Scientist: The target is a peptidase A2 domain-containing protein from the Parcubacteria group, possibly just one domain of it: MHGYFDAKDGRPKVSLKIKGRKGEKVISALFDTGSQLALSLPLIDLIEIGAEISGVEGVTYADRRTGAEYLFDVKVMLDGRERDVQANLIPDPSAEEAIIGTPLFDPYVVVIDFKNKSLGLLSEEEIAKLDRKKTPKEHEPPHEGRLFSKRGK

The starting minibinder is: MKKMKKELEYIKKLLEKLKEFYDVEDVDEALEKLDKLMEEYDNGEFDEDDEEFRRKIKDEYPKYIEFILSVMNDYDKQ

In silico complex, binder last:
């Protein structure tokens, strides 16, 4: 699947659909390799879909560092697949942008092309296609078969 | 716009969206109370460096968030 670079802020983003009890919404999420949270959502998006509170996370580690965070049950459509996800609430009162983190893109080889402004999340199948293109026929004529040699593909 | 004013405007935006999707009388009361607070700020009744105003916002902001979450939790399940 492919993300994009936001024309307004120049940052890599992914479009996804979120679903709750009241409805569904297509959102743009910041692609953040520094986030260990699968999905972080602004409260306004959670209100709009009617997301159910699934818990408050208060204990996490063997060394027992703790904190309180609200978790919501959300269905996410990403790469043509629906997943049940616990989303974190974004605490910043002015934030209106979602964040997608490493648990949601962990199954992919991620390619960020800052020069051509493209974001690719490559599955095992797509990786296998690239390996075939690295065989002795690397002089094949350039055409739509190359995932990273074309802008926005 | 000062940081505390932005926080109040965000809460108002959340409450307005909450009212749109959840027809709850208590949301109207919360909006009215918030509008009074924002009017006091706009009329210069508080300075953002004012310790009383900072304390008031610090005490009220979590209450608004908890209220919004409780409305969602109670009404989303109906």
């Amino acid at each position: 699947m492919h993300g994009y670079f936001d024309a307004k802020d120049g940052r890599p983003k992914v479009s996804l659909k979120i679903k709750g009890r009241k409805g569904e919404k297509v959102i743009s999420a910041l692609f953040d390799t520094g986030s260990q949270l699968a999905l972080s959502l602004p409260l306004i998006d959670l209100i709009e879909i009617g997301a159910e509170i699934s818990g408050v996370e208060g204990v996490t580690y063997a060394d027992r560092r703790t904190g309180a965070e609200y978790l919501f049950d959300v269905k996410v459509m990403l790469d043509g697949r629906e997943r049940d996800v616990q989303a974190n609430l974004i605490p910043d009162p002015s934030a209106e942008e979602a964040i997608i983190g490493t648990p949601l893109f962990d199954p992919y080889v991620v390619v960020i092309d800052f020069k051509n402004k493209s974001l690719g999340l490559l599955s095992e199948e797509e990786i296998a296609k690239l390996d075939r293109k690295k065989t002795p026929k690397e002089h094949e004529p350039p055409h739509e078969g190359r995932l990273f040699s074309k802008r926005g593909k | 716009m000062k940081k505390m004013k932005k926080e109040l405007e965000y809460i108002k935006k959340l409450l307005e969206k909450l009212k749109e999707f959840y027809d709850v009388e208590d949301v109207d009361e919360a909006l009215e109370k918030l509008d009074k607070l924002m009017e006091e700020y706009d009329n210069g009744e508080f300075d953002e460096d004012d310790e009383e105003f900072r304390r008031k916002i610090k005490d009220e902001y979590p209450k608004y968030i908890e209220f919004i979450l409780s409305v969602m939790n109670d009404y989303d399940k109906q």

Colleague: Every structure and outcome here is a computed prediction, not a laboratory measurement.

Scientist: What does F21V do to the binder?

Colleague: Predicted affinity rises. Phe21, in the binder's first helix, touches only the target's Glu48, whereas valine also reaches Lys22 and Ile47. The compact, branched side chain probably fits this spot better than a ring. Elsewhere, the binder's Tyr75 gains contact with the target's Arg21. The swap is kept in the best design so far.

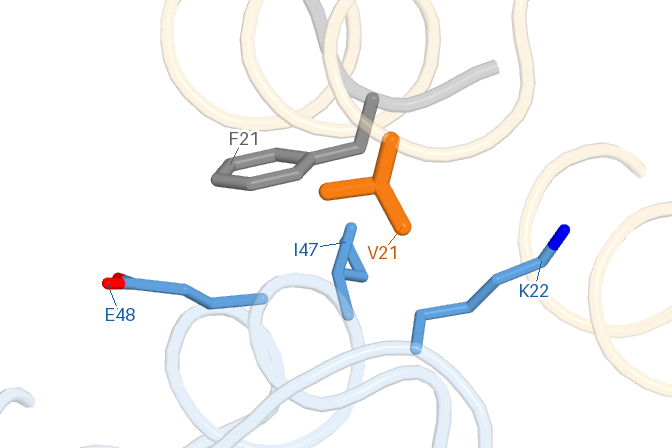
F21V near the target's Lys22, Ile47 and Glu48, with the old side chain gray, the new one orange and target residues blue. Only one of the repeated predictions is pictured each time, with dashes for its possible hydrogen bonds; only those that persist from model to model count as bonds in the text.

Scientist: What about M72E, in the third helix?

Colleague: It is expected to hurt badly. The binder's Met72 lies against the target's Leu46 and Ile47 and makes a backbone hydrogen bond to Arg21. With glutamate, the complex has no reliable predicted arrangement, so its contacts are unknown. Putting a charge against those oily side chains is a likely cause.

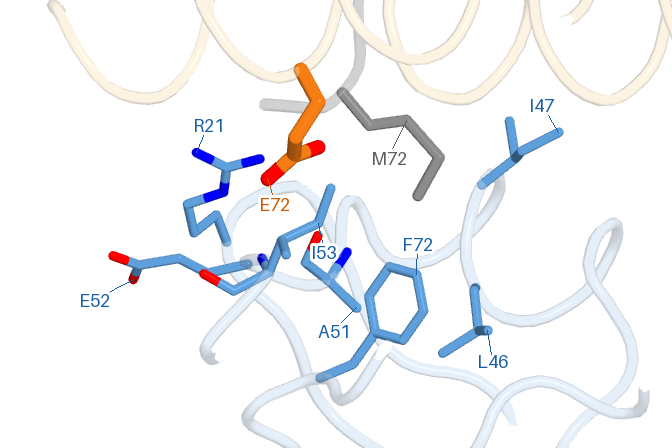
M72E laid onto the earlier design's pose, near the target's Arg21, Leu46, Ile47 and Ile53.

Scientist: And M72F at the same position?

Colleague: The modelled interaction gets weaker, though less drastically. The ring keeps the target's Leu46 and Ile47 and adds Ile53 and the target's own Phe72, but the backbone hydrogen bond to Arg21 disappears. Wider contact need not mean a better fit. The site seems to prefer a side chain both nonpolar and flexible, so methionine stays.

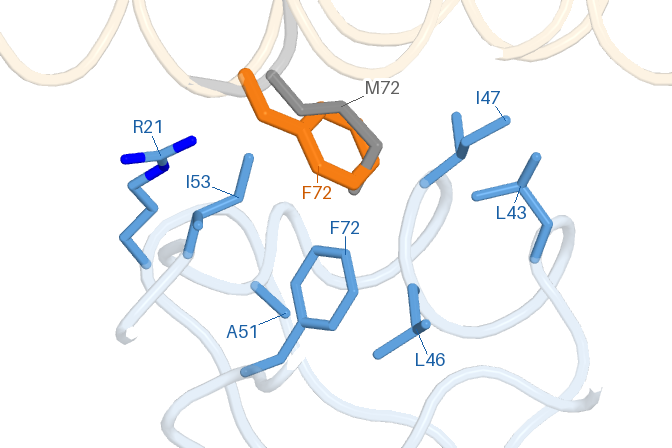
M72F among the target's Leu46, Ile47, Ile53 and Phe72.

Scientist: How does Y22K fare?

Colleague: Predicted affinity falls. The binder's Tyr22, in the first helix, hydrogen-bonds to the target's Arg21 and rests against Lys22. Lysine holds neither contact, and its positive charge may be unwelcome beside those basic residues. Tyrosine is retained.

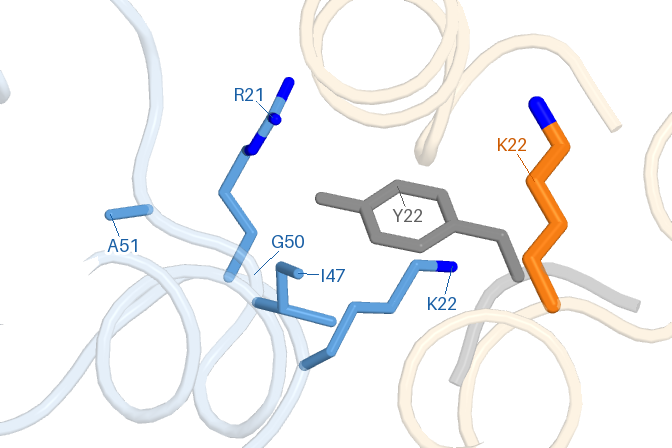
Y22K near the target's Arg21 and Lys22.

Scientist: What happens with Q78H, at the binder's tail?

Colleague: It is predicted to be harmless, but brings no gain. Gln78 only grazes the target's Lys22, and histidine finds no lasting partner. There seems little to lose here, and the swap is not adopted.

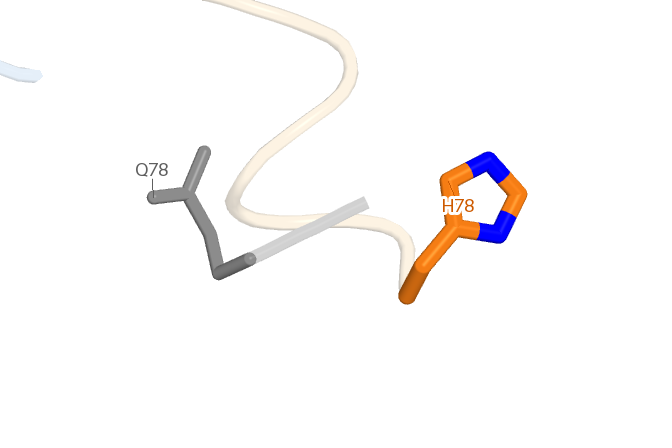
Q78H with the old binder laid onto the new pose and no target residue close enough to draw.

Scientist: What does Y10A do in the first helix?

Colleague: Predicted affinity hardly moves. The binder's Tyr10 lies against the target's Pro93 and Ser94 and hydrogen-bonds to the Pro93 backbone, while alanine keeps only the Ser94 contact. The binder's Lys13 also loses the target's Ile44. However, the binder's Leu14 now reaches Pro93, which may compensate. Tyrosine stays.

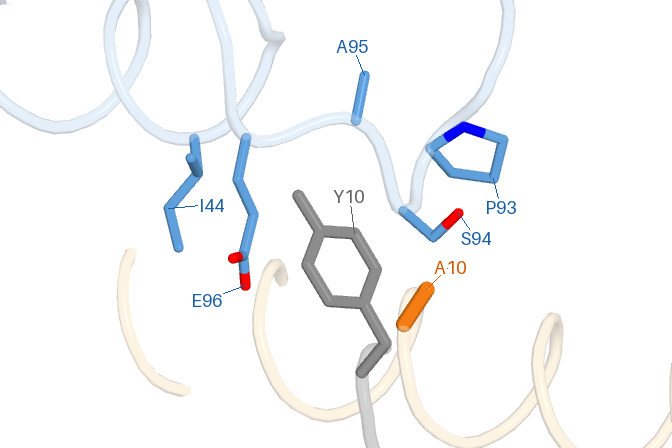
Y10A beside the target's Pro93 and Ser94.

Scientist: How about L69I, in the third helix?

Colleague: The modelled interaction is about as strong as before. Leucine and isoleucine both meet Tyr70 on a target strand, and their similar size and nonpolar character probably make them interchangeable here. The binder's Tyr75 loses the target's Arg21 at no evident cost. Leucine remains.

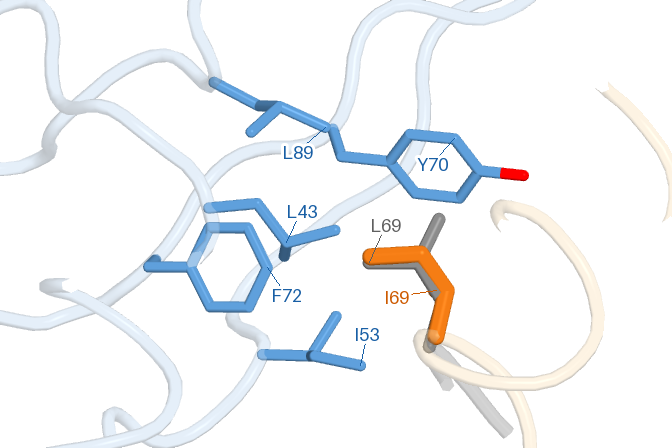
L69I near the target's Ile53, Tyr70 and Phe72.

Scientist: And Y75H, farther along that helix?

Colleague: It is expected neither to help nor to hurt. The binder's Tyr75 leans on the target's Arg21, whereas histidine just brushes Lys22. The binder's Asp76 picks up Arg21 instead, so that contact may simply be traded between neighbours. The swap is not carried forward.

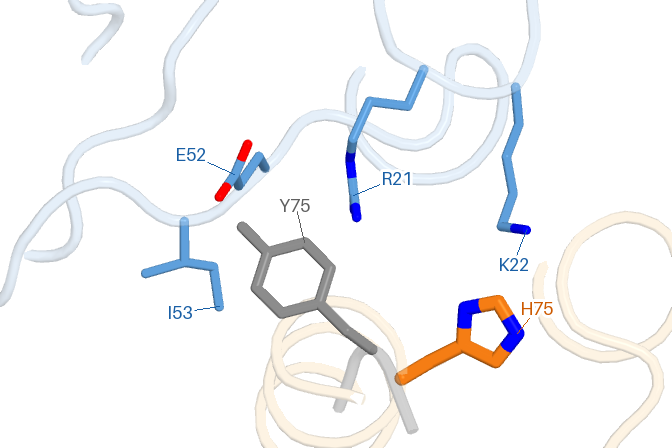
Y75H near the target's Arg21 and Lys22.

Scientist: What comes of I68F?

Colleague: Predicted affinity falls sharply. Ile68, in the binder's third helix, sits against both Leu43 and Ile47 of the target's helix. Phenylalanine keeps only Leu43, and the binder's Tyr75 loses the target's Arg21. The ring is probably too bulky to settle where isoleucine fits, so Ile68 stays.

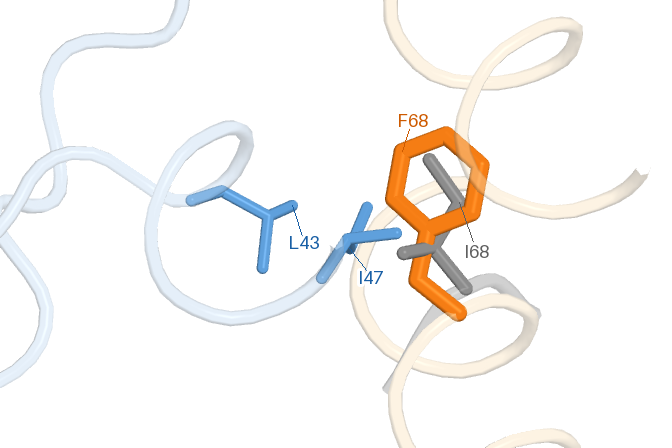
I68F beside the target's Leu43 and Ile47.

Scientist: What about D76Q, near the end of the third helix?

Colleague: That swap is expected to help. In the best design so far, Asp76 has no consistent partner on the target. Glutamine lies against the target's Glu52 and hydrogen-bonds to the backbone of Ile53, although the binder's Tyr75 lets go of Arg21. A longer, neutral amide plausibly reaches this loop without the repulsion aspartate would feel near Glu52. D76Q joins F21V, and the pair becomes the new baseline.

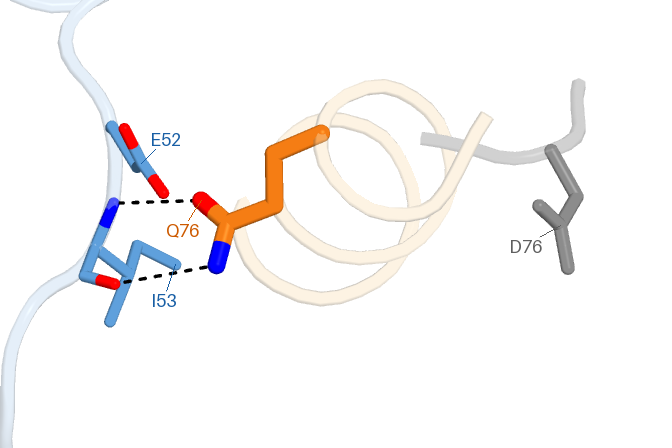
D76Q beside the target's Glu52 and Ile53, with the old binder laid onto the new pose.

Scientist: How does the L14Q mutant compare with that?

Colleague: It is predicted to be harmful. Leu14, in the binder's first helix, covers the target's Leu43, Ile44 and Ile47. Glutamine holds only Leu43, and the binder's Tyr10 loses its hydrogen bond to the target's Pro93 backbone. A polar amide likely suits this oily patch poorly, so leucine is kept.

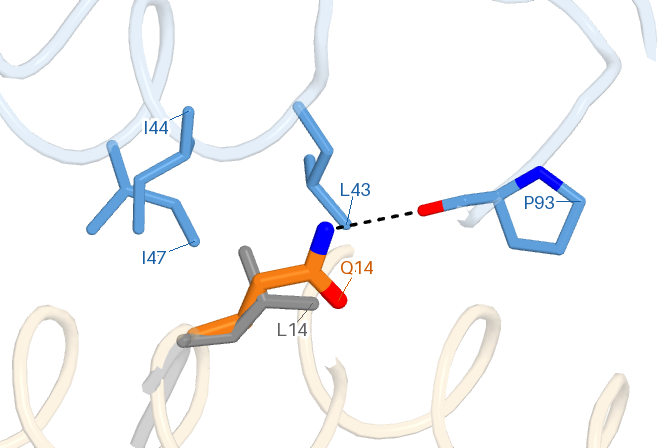
L14Q near the target's Leu43, Ile44, Ile47 and Pro93.

Scientist: What does E66M do?

Colleague: Predicted affinity stays about level. Glu66, in the binder's third helix, makes no regular contact with the target, and methionine only skims the target's Tyr70. So light a touch apparently adds little, and glutamate remains.

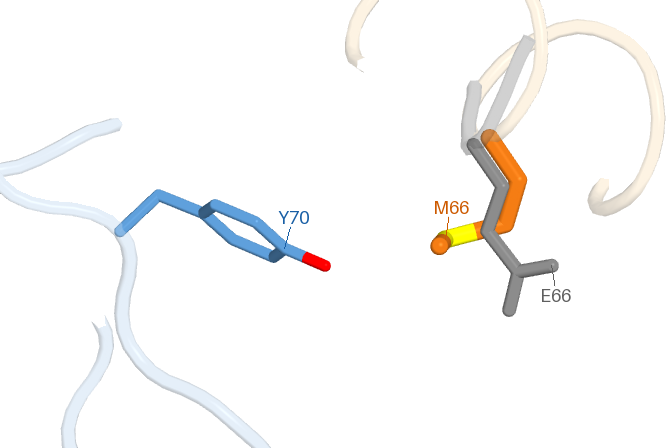
E66M near the target's Tyr70.

Scientist: And E7M, early in the first helix?

Colleague: The modelled interaction is essentially unchanged. Neither glutamate nor methionine engages the target consistently, so the nonpolar side chain seems to have nothing to cover. The swap is left out.

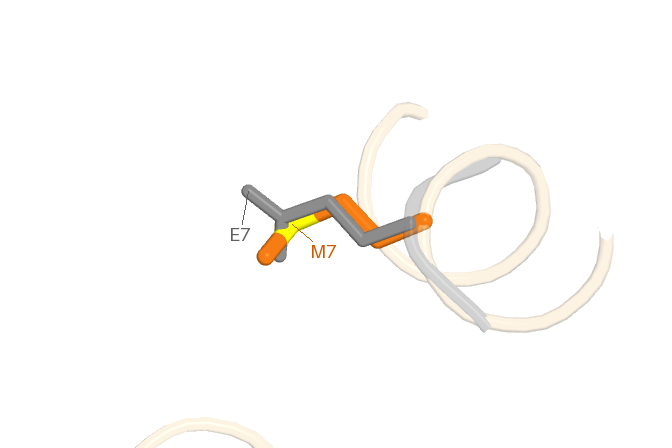
E7M, with no target residue close enough to draw.

Scientist: What is the effect of D49K?

Colleague: It is predicted to be harmless. Position 49 lies in a binder loop, and neither residue has a lasting contact with the target. That probably explains why reversing the charge matters so little. Aspartate stays.

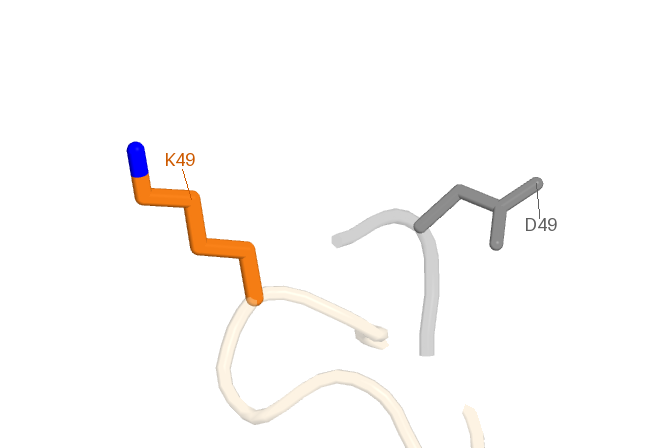
D49K with the old binder laid onto the new pose and no target residue near enough to show.

Scientist: What does Y10A do now that Gln76 is present?

Colleague: Again, predicted affinity is much the same. Alanine gives up the contact and backbone hydrogen bond with the target's Pro93 but keeps Ser94, and the binder's Leu14 once more reaches Pro93. The tyrosine looks dispensable in both backgrounds, though removing it gains nothing and it is retained.

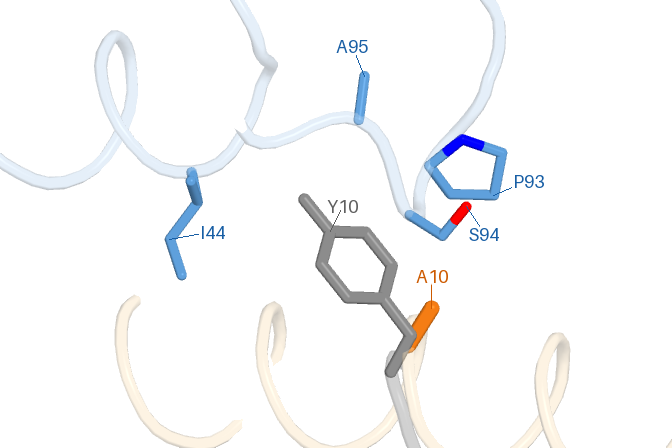
Y10A near the target's Ile44, Pro93, Ser94 and Ala95.

Scientist: How does K19Y turn out?

Colleague: No real change in affinity is expected. Neither lysine nor tyrosine at this first-helix position holds on to the target. The binder's Val21 loses the target's Ile47, apparently without much penalty. The best design so far keeps Lys19.

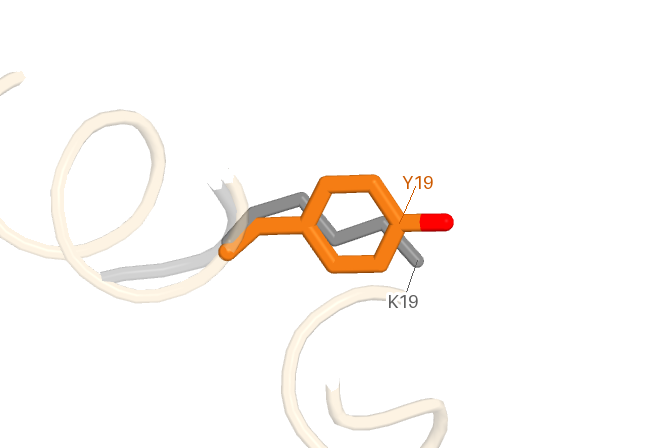
K19Y, with no target residue within drawing range.

Scientist: And L69S?

Colleague: The modelled interaction gets much weaker. In the best design so far, Leu69 meets both Tyr70 and Phe72 of the target, while serine keeps only Tyr70. The binder's Met72 gains contact with the target's Phe72, but that does not make up the loss. Since isoleucine is tolerated, these rings probably need a sizeable nonpolar partner, which small, polar serine cannot be. Leucine stays.

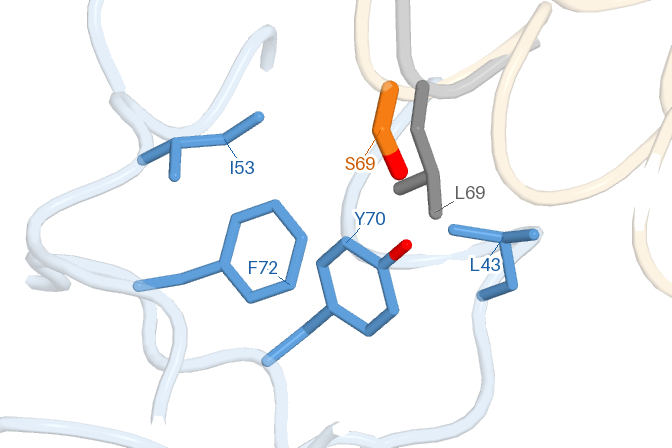
L69S near the target's Ile53, Tyr70 and Phe72.

Scientist: Which design comes out best overall?

Colleague: The F21V+D76Q mutant, which has a confidently modelled interface and is predicted to bind far better than the starting design. Its sequence is: MKKMKKELEYIKKLLEKLKEVYDVEDVDEALEKLDKLMEEYDNGEFDEDDEEFRRKIKDEYPKYIEFILSVMNDYQKQ

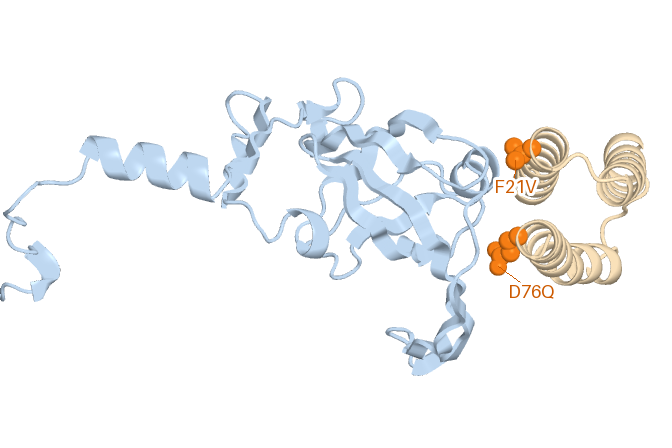
The whole final complex, with the target pale blue, the binder pale orange and side chains that differ from the start as orange spheres.

Scientist: So what does this target want from a binder?

Colleague: The predictions favor well-fitted nonpolar side chains, from the binder's first and third helices, over the target's Leu43, Ile44, Leu46 and Ile47. That means leucine at binder position 14, isoleucine at 68 and flexible methionine at 72. Position 69 needs something like leucine or isoleucine facing the target's Tyr70.

Around that core, they favor compact valine at binder position 21 and glutamine at 76, reaching the target's Ile53 backbone. Tyrosine is preferred to lysine at 22, though that comparison predates D76Q. The binder's Lys17 forms a salt bridge with the target's Glu48, and its Tyr61 and Ile65 meet the target's Pro93, but no mutant tests their importance. Binder positions 7, 10, 19, 49, 66, 75 and 78 tolerate the swaps tried without gaining from them.

The predictions argue against polar or charged side chains at binder positions 14, 69 and 72, and against phenylalanine at 68 or 72, even where the ring touches more of the target.